# Mutating a minibinder against YlbF

The target is the cell fate regulator YlbF (YheA/YmcA/DUF963 family) from Carboxydocella.

Target sequence: MSKVIEKARELAFALSECPELKEVREAEIAMNKDPEALEIIAEFQEKQQEFQEAFFAGRELTPEQELVRAAIESKMENNPSIRRYLEAQHQLEKLLQTVNTVIGQALSGDSACGSGGCASCGSTCG

Starting binder sequence: MSRRRRRRELKEQMKRFAERVRKMAKDYGEELEELLDLLESFIENDQFFLAYVTGRRIYRIVSRKNPKRGKLIYWLALSFLFMRAEEQ

Every structure and change in binding described here is computed, not measured.

## 1. L72I/L81F

Q: Does L72I/L81F strengthen binding to the target?

A: No, predicted binding gets far weaker, so the starting design remains the incumbent, the best so far. On binder helix 4, Ile72 keeps leucine's contact with target Phe55 but loses Leu61. Binder Phe81 rests against target Tyr85 and Gln89 without the former backbone hydrogen bond to Tyr85. Both positions stay hydrophobic, so shape may be the problem.

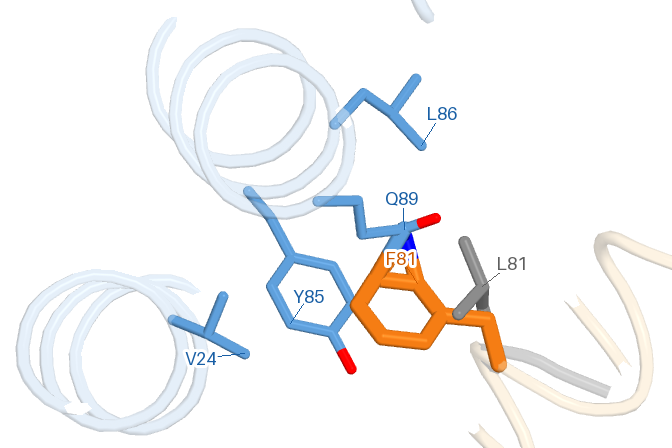
L81F near target Tyr85, Leu86 and Gln89, with the old side chain gray, the new one orange and target residues blue. Dashes in these pictures mark polar contacts in a single prediction; the text follows the consensus of the predictions, so the two can differ.

## 2. R20Q/F49D/W75D

Q: Should the R20Q/F49D/W75D candidate bind worse than the incumbent?

A: No, it is expected to bind about the same, and is not kept. Binder Asp49 gives up phenylalanine's patch around target Leu92 and Leu96. Binder Asp75 loses much of tryptophan's broad footprint but forms a salt bridge with target Arg69, while binder Gln20 adds contact with target Phe56. Gains may offset losses.

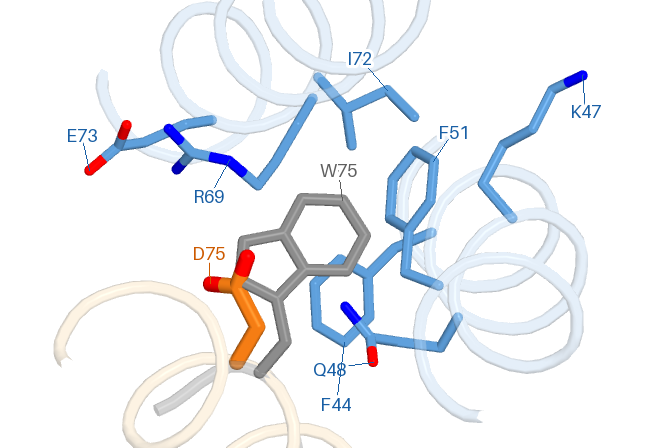
W75D amid target Phe44, Phe51, Arg69 and Glu73.

## 3. L72R/L76E

Q: What verdict would you give L72R/L76E?

A: Unfavourable; modelled binding drops sharply, and the incumbent stays. Binder Arg72 still meets target Phe55 and Leu61, and binder Glu76 hydrogen-bonds to target Gln48, which leucine only grazed. The contacts don't explain the drop, though charges may be costly to shield from water beside this hydrophobic patch.

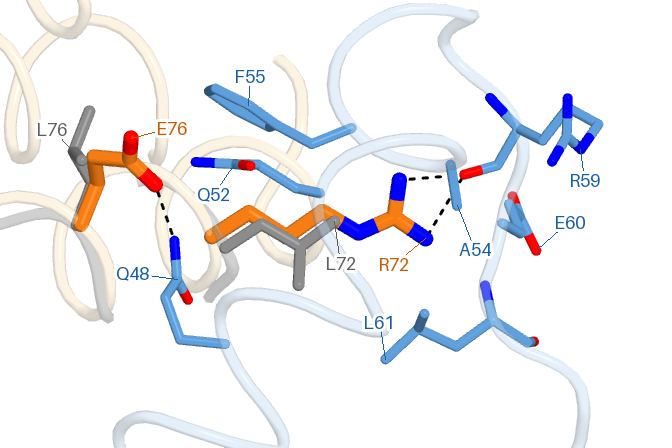
L72R/L76E with target Gln48, Gln52, Phe55 and Leu61.

## 4. R16E/F82W

Q: After R16E/F82W, does the binder attach better than before?

A: No, it is predicted to attach about as before, so neither mutation is kept. On binder helix 1, Glu16 loses arginine's salt bridge to target Glu53. Binder Trp82 stays against target Ile41, Phe44 and Tyr85, trading Met76 and Leu86 for Met31 and Gln45. That site seems to accept a larger ring.

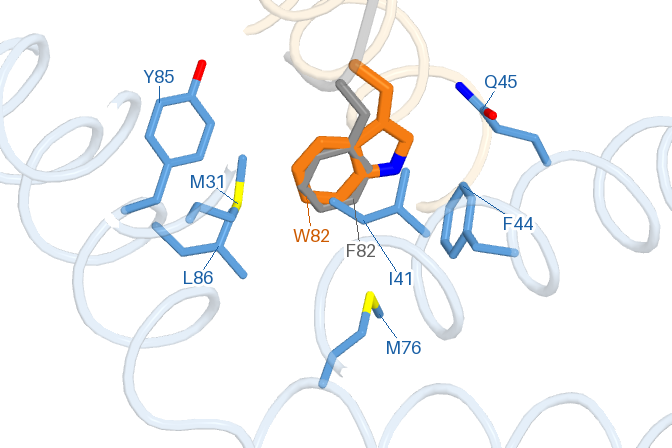
F82W among target Met31, Ile41, Phe44 and Tyr85.

## 5. Q13L/L72Q

Q: Does Q13L/L72Q strengthen binding?

A: Yes, computed binding strengthens, and this candidate becomes the incumbent. Binder Leu13 replaces a polar neighbour of target Phe56 with a hydrophobic one. Binder Gln72 leaves target Leu61, stays against Phe55 and hydrogen-bonds to the Arg59 backbone. An amide plausibly suits this spot, where an aromatic ring borders a loop, but either mutation could supply the gain.

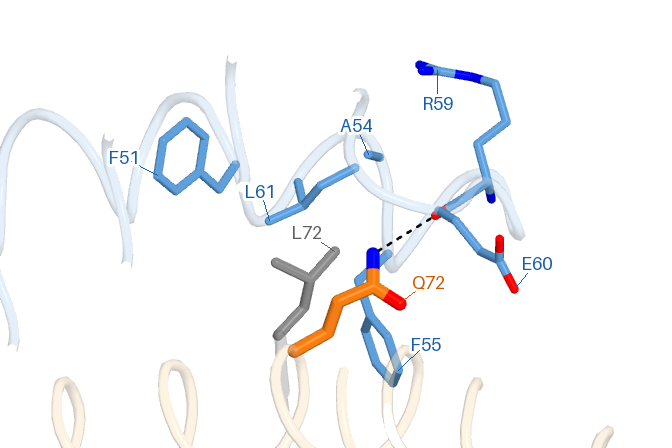
L72Q beside target Phe55, Arg59 and Leu61.

## 6. L13T/S79Y/L81Q

Q: Should L13T/S79Y/L81Q bind worse than the incumbent?

A: Yes, far worse in the prediction, and it is dropped. Binder Thr13 only brushes target Phe56, and binder Gln81 exchanges leucine's packing against target Tyr85 and Gln89 for a backbone hydrogen bond to Tyr85. Binder Tyr79 reaches further than serine, hydrogen-bonding to target Gln49. Lost hydrophobic contact or tyrosine's bulk may outweigh these bonds.

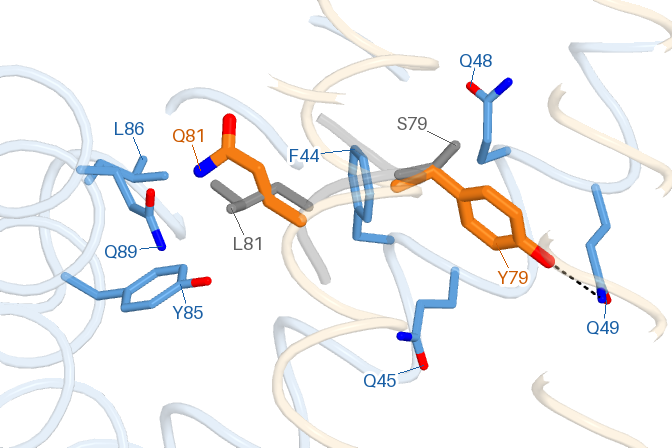
S79Y/L81Q with target Phe44, Gln49, Tyr85 and Gln89.

## 7. R20E/R69K/Q72L

Q: What is the verdict on R20E/R69K/Q72L?

A: Unfavourable; predicted binding goes down, and the incumbent stands. Binder Glu20 keeps its neighbours, target Phe55 and Phe56. Binder Lys69 and Leu72 lose the hydrogen bonds to the target's Gly58–Arg59 backbone, although leucine adds contact with target Phe51 and Leu61. Polar contacts may be worth more here than extra packing.

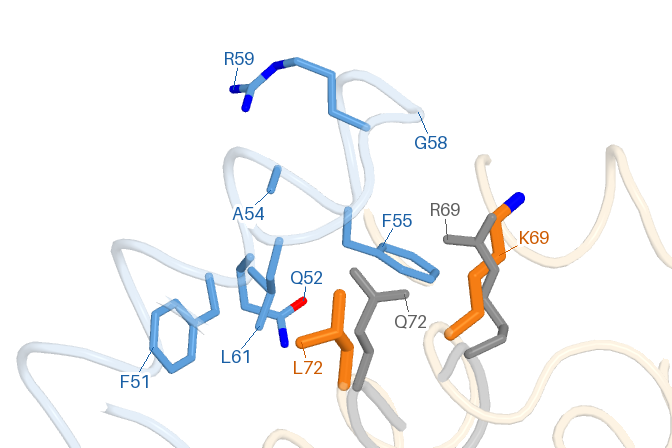
Q72L/R69K near target Phe55, Gly58, Arg59 and Leu61.

## 8. K71W/Q88R

Q: Could you say whether the binder attaches better after K71W/Q88R?

A: No, it is modelled to attach far less well, and is set aside. Binder Trp71 removes a positive charge beside target Arg69 and gains target Phe51 and Leu61, while the binder's terminal Arg88 hardly reaches the target. These contacts don't explain the fall. Losses elsewhere, including binder Arg69's contact with target Phe55, may reflect the bulky ring disturbing its neighbours.

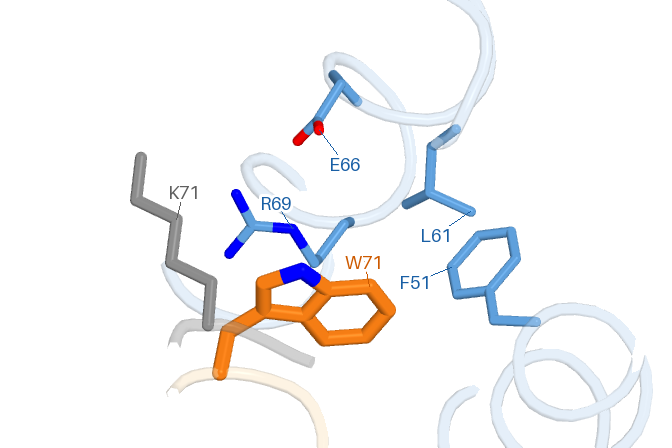
K71W with target Phe51, Leu61, Glu66 and Arg69.

## 9. R56M/L76I/S79N

Q: Does R56M/L76I/S79N make binding stronger?

A: Yes, predicted binding strengthens, and these mutations join Q13L/L72Q in the incumbent. Binder Ile76 keeps target Phe55 and adds Gln52. Binder Asn79 keeps target Phe44, adds Gln48 and hydrogen-bonds to Gln45, a natural pairing of amides. On binder helix 3, Met56 gives up a salt bridge to target Glu93. A closer fit along helix 4 may explain the gain, though no mutation is tested alone.

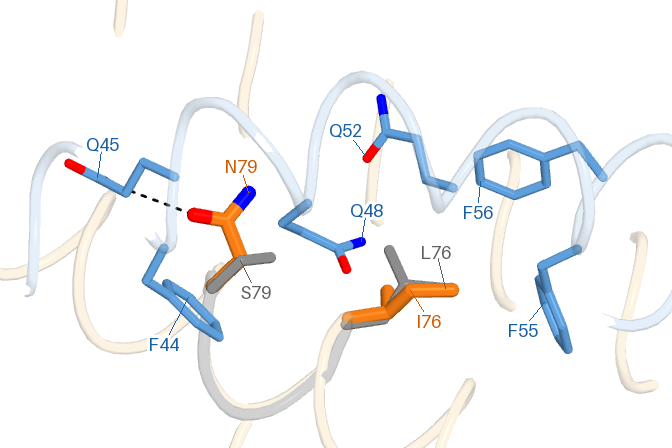
S79N/L76I facing target Phe44, Gln45, Gln48, Gln52 and Phe55.

## 10. R60E/F82Y

Q: May I ask whether R60E/F82Y should bind worse than the incumbent?

A: No, computed binding is about the same, and the incumbent stays. Binder Glu60 loses arginine's salt bridge to target Glu93. Binder Tyr82 preserves phenylalanine's contacts and adds target Met76. Either both effects are small or they cancel.

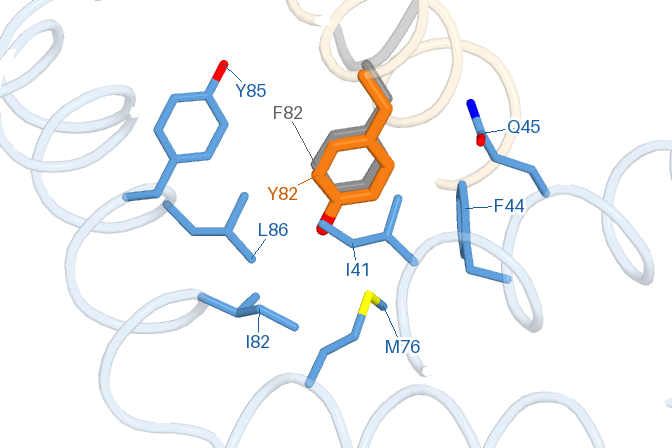
F82Y among target Ile41, Phe44, Met76 and Tyr85.

## 11. R16F/M56R

Q: How would you judge R16F/M56R?

A: Unfavourable; predicted binding falls steeply, so neither is kept. Binder Arg56 regains its salt bridge to target Glu93 and hydrogen-bonds to His90. However, binder Phe16 loses target Glu53 and Phe56, and binder Leu13 and Phe17 also lose their aromatic partners. Since R16E broke the Glu53 bridge in a neutral candidate, the wider loosening of helix 1 seems a likelier cause than that bridge alone.

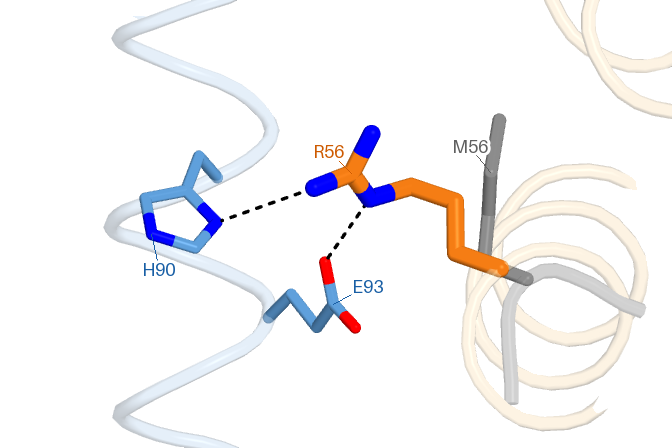
M56R beside target His90 and Glu93.

## 12. F17Y/R69M/E86A

Q: With F17Y/R69M/E86A, does the binder attach better?

A: No, it is expected to attach less well, and is dropped. Binder Tyr17 stays against target Phe55, but binder Met69 loses both that ring and the hydrogen bond to the target's Arg59 backbone. Binder Gln72 lets go of the same backbone, and binder Ala86 cannot keep glutamate's bond to target Gln45. Together, these polar losses may account for the decline.

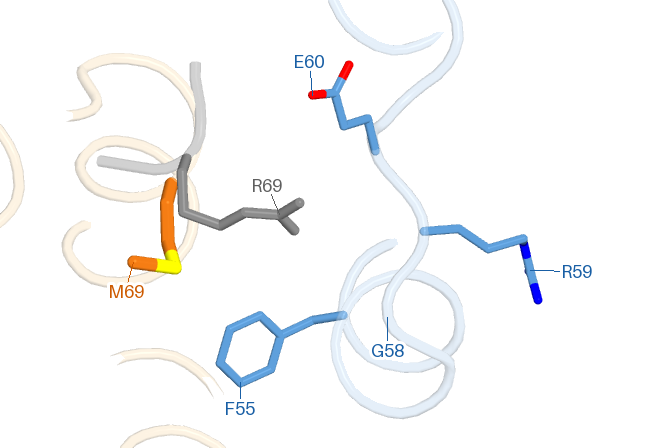
R69M near target Phe55, Gly58 and Arg59.

## 13. Y52K/R69A/W75D

Q: Does Y52K/R69A/W75D strengthen binding?

A: No, modelled binding gets weaker, and the incumbent holds. Binder Lys52 loses tyrosine's hydrogen bond to target Glu93, forming no salt bridge despite its charge. Binder Ala69 loses target Phe55 and Arg59, while binder Asp75 again trades broad packing for a salt bridge with target Arg69. Thinning several patches at once is a plausible cause.

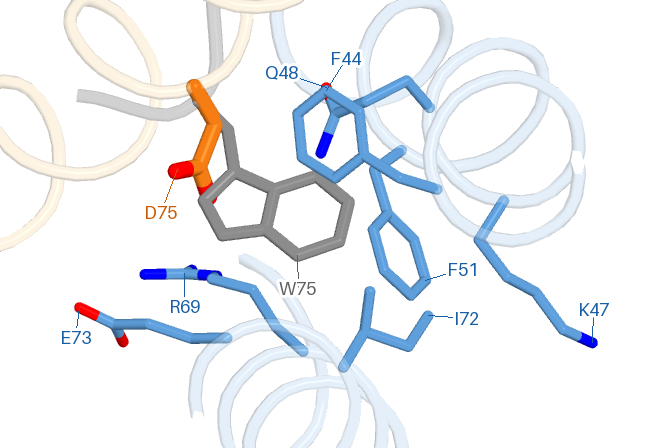
W75D with target Phe44, Gln48, Arg69 and Glu73.

## 14. R69A/Q72S/W75D

Q: Should R69A/Q72S/W75D bind worse than the incumbent?

A: No, it is predicted to bind about the same, and is not kept. Binder Ala69 and Ser72 lose the bonds to the target's Arg59 backbone, and binder Asp75 sits near the like charge of target Glu73. New hydrogen bonds may compensate, from binder Ser72 to target Arg69 and from binder Arg20 to the target's Phe55 backbone. Comparison with candidate 13 suggests that keeping binder Tyr52, adding Ser72, or both, helps.

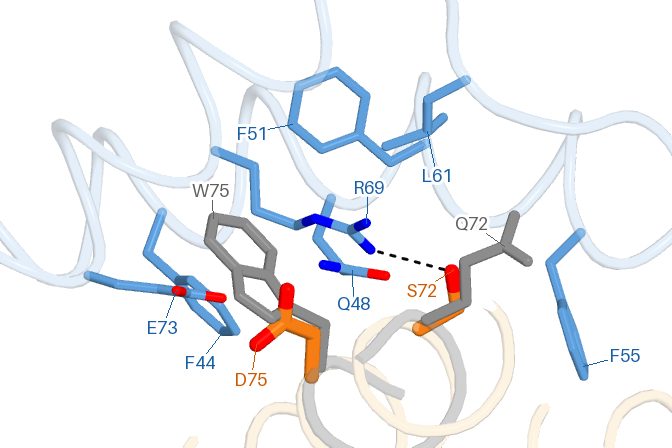
W75D/Q72S with target Phe44, Phe55, Arg69 and Glu73.

## 15. Y74K/L78M/N79L

Q: What verdict does Y74K/L78M/N79L receive?

A: Unfavourable; computed binding goes down, and the incumbent remains. Binder Lys74 gains a salt bridge to target Glu73, and binder Met78 adds contact with target Leu86. Binder Leu79 keeps asparagine's packing but cannot hydrogen-bond to target Gln45. That loss, with others on binder helices 1 and 3, may outweigh the gains.

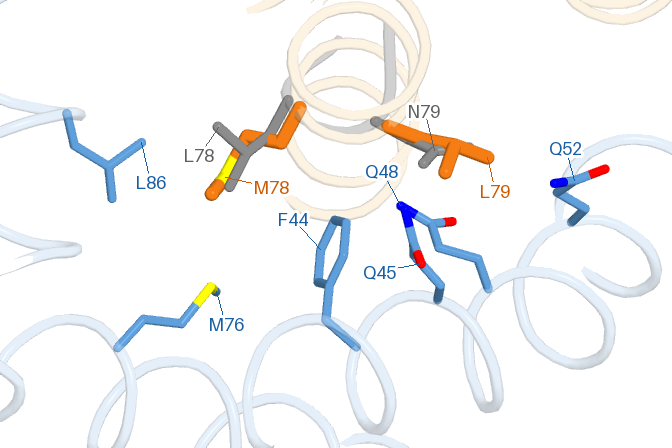
N79L/L78M near target Phe44, Gln45, Met76 and Leu86.

## 16. R4E/S63R

Q: Does the binder attach better after R4E/S63R?

A: No, predicted attachment is about as before, so neither is carried forward. These positions, on binder helices 1 and 3, make no lasting target contact before or after, which probably explains why their charge matters little.

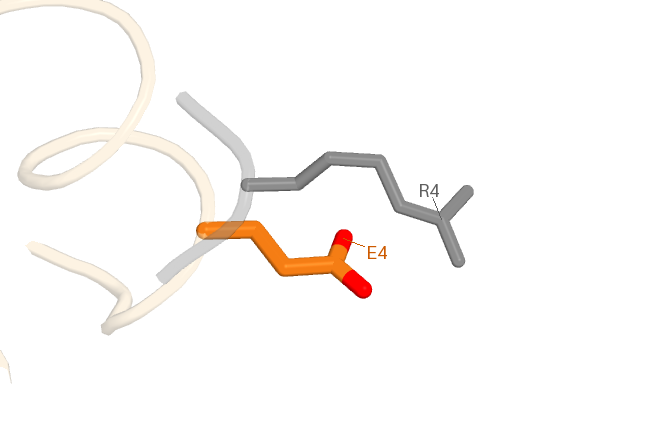
R4E, with no target residue close enough to be drawn.

## 17. R20Q/F82Y/E86R

Q: Is binding strengthened by R20Q/F82Y/E86R?

A: No, modelled binding stays about the same, leaving the incumbent in place. Binder Gln20 adds a hydrogen bond to the target's Phe55 backbone, and binder Tyr82 adds target Met76 and Leu86. Binder Arg86 loses glutamate's bond to target Gln45, perhaps cancelling those gains.

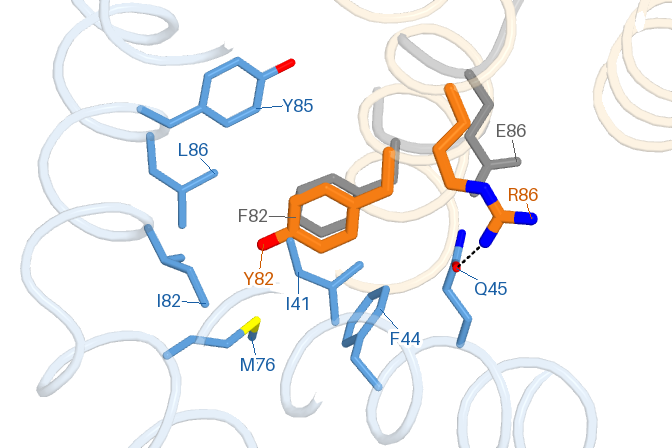
F82Y/E86R with target Phe44, Gln45, Met76 and Tyr85.

## 18. R20Q/S63R

Q: Should R20Q/S63R bind worse than the incumbent?

A: No, it is expected to bind about the same, and the incumbent stays. Binder Gln20 retains arginine's contacts with target Phe55 and Phe56 and again bonds to the Phe55 backbone, while binder Arg63 stays clear of the target. An extra hydrogen bond evidently need not improve a design.

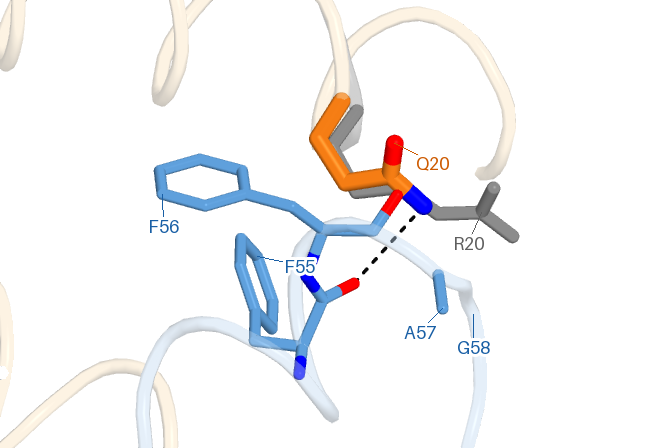
R20Q beside target Phe55 and Phe56.

## What the predictions favor

The best design is candidate 9, which carries Q13L/R56M/L72Q/L76I/S79N. It is predicted to bind far better than the starting design, and its interface is modelled with confidence.

Final binder sequence: MSRRRRRRELKELMKRFAERVRKMAKDYGEELEELLDLLESFIENDQFFLAYVTGMRIYRIVSRKNPKRGKQIYWIALNFLFMRAEEQ

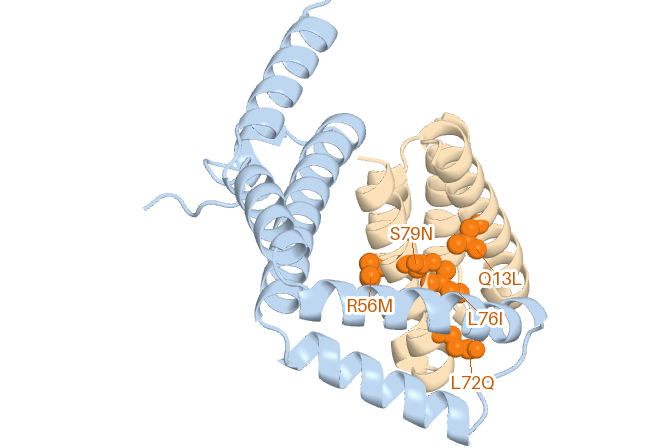
The final complex, with the target pale blue, the binder pale orange and side chains that differ from the start as orange spheres.

Because mutations come in groups, preferences at single positions are inferences. The predictions favor covering target Phe55 and Phe56 with hydrophobic binder residues such as Leu13, Phe17, Ile73 and Ile76, supported by Arg16 and by arginine or glutamine at 20. They also favor neutral hydrogen-bonding side chains at the edges of hydrophobic patches: binder Gln72, alongside binder Arg69, at the target's Arg59 backbone, and binder Asn79 at target Gln45.

Around target Phe44 and Tyr85, binder Trp75, Leu78, Leu81 and an aromatic residue at 82 supply the packing. Phenylalanine, tyrosine and tryptophan all appear acceptable at 82, and aspartate at 75 is tolerated in some combinations. Binder Tyr52 and Arg60 engage target Glu93, although a salt bridge there seems dispensable.

The predictions disfavor combinations that loosen binder helix 1, put charges at both 72 and 76, replace Leu81, or introduce tryptophan at 71 or tyrosine or leucine at 79. Changing charges away from the interface brings no predicted benefit.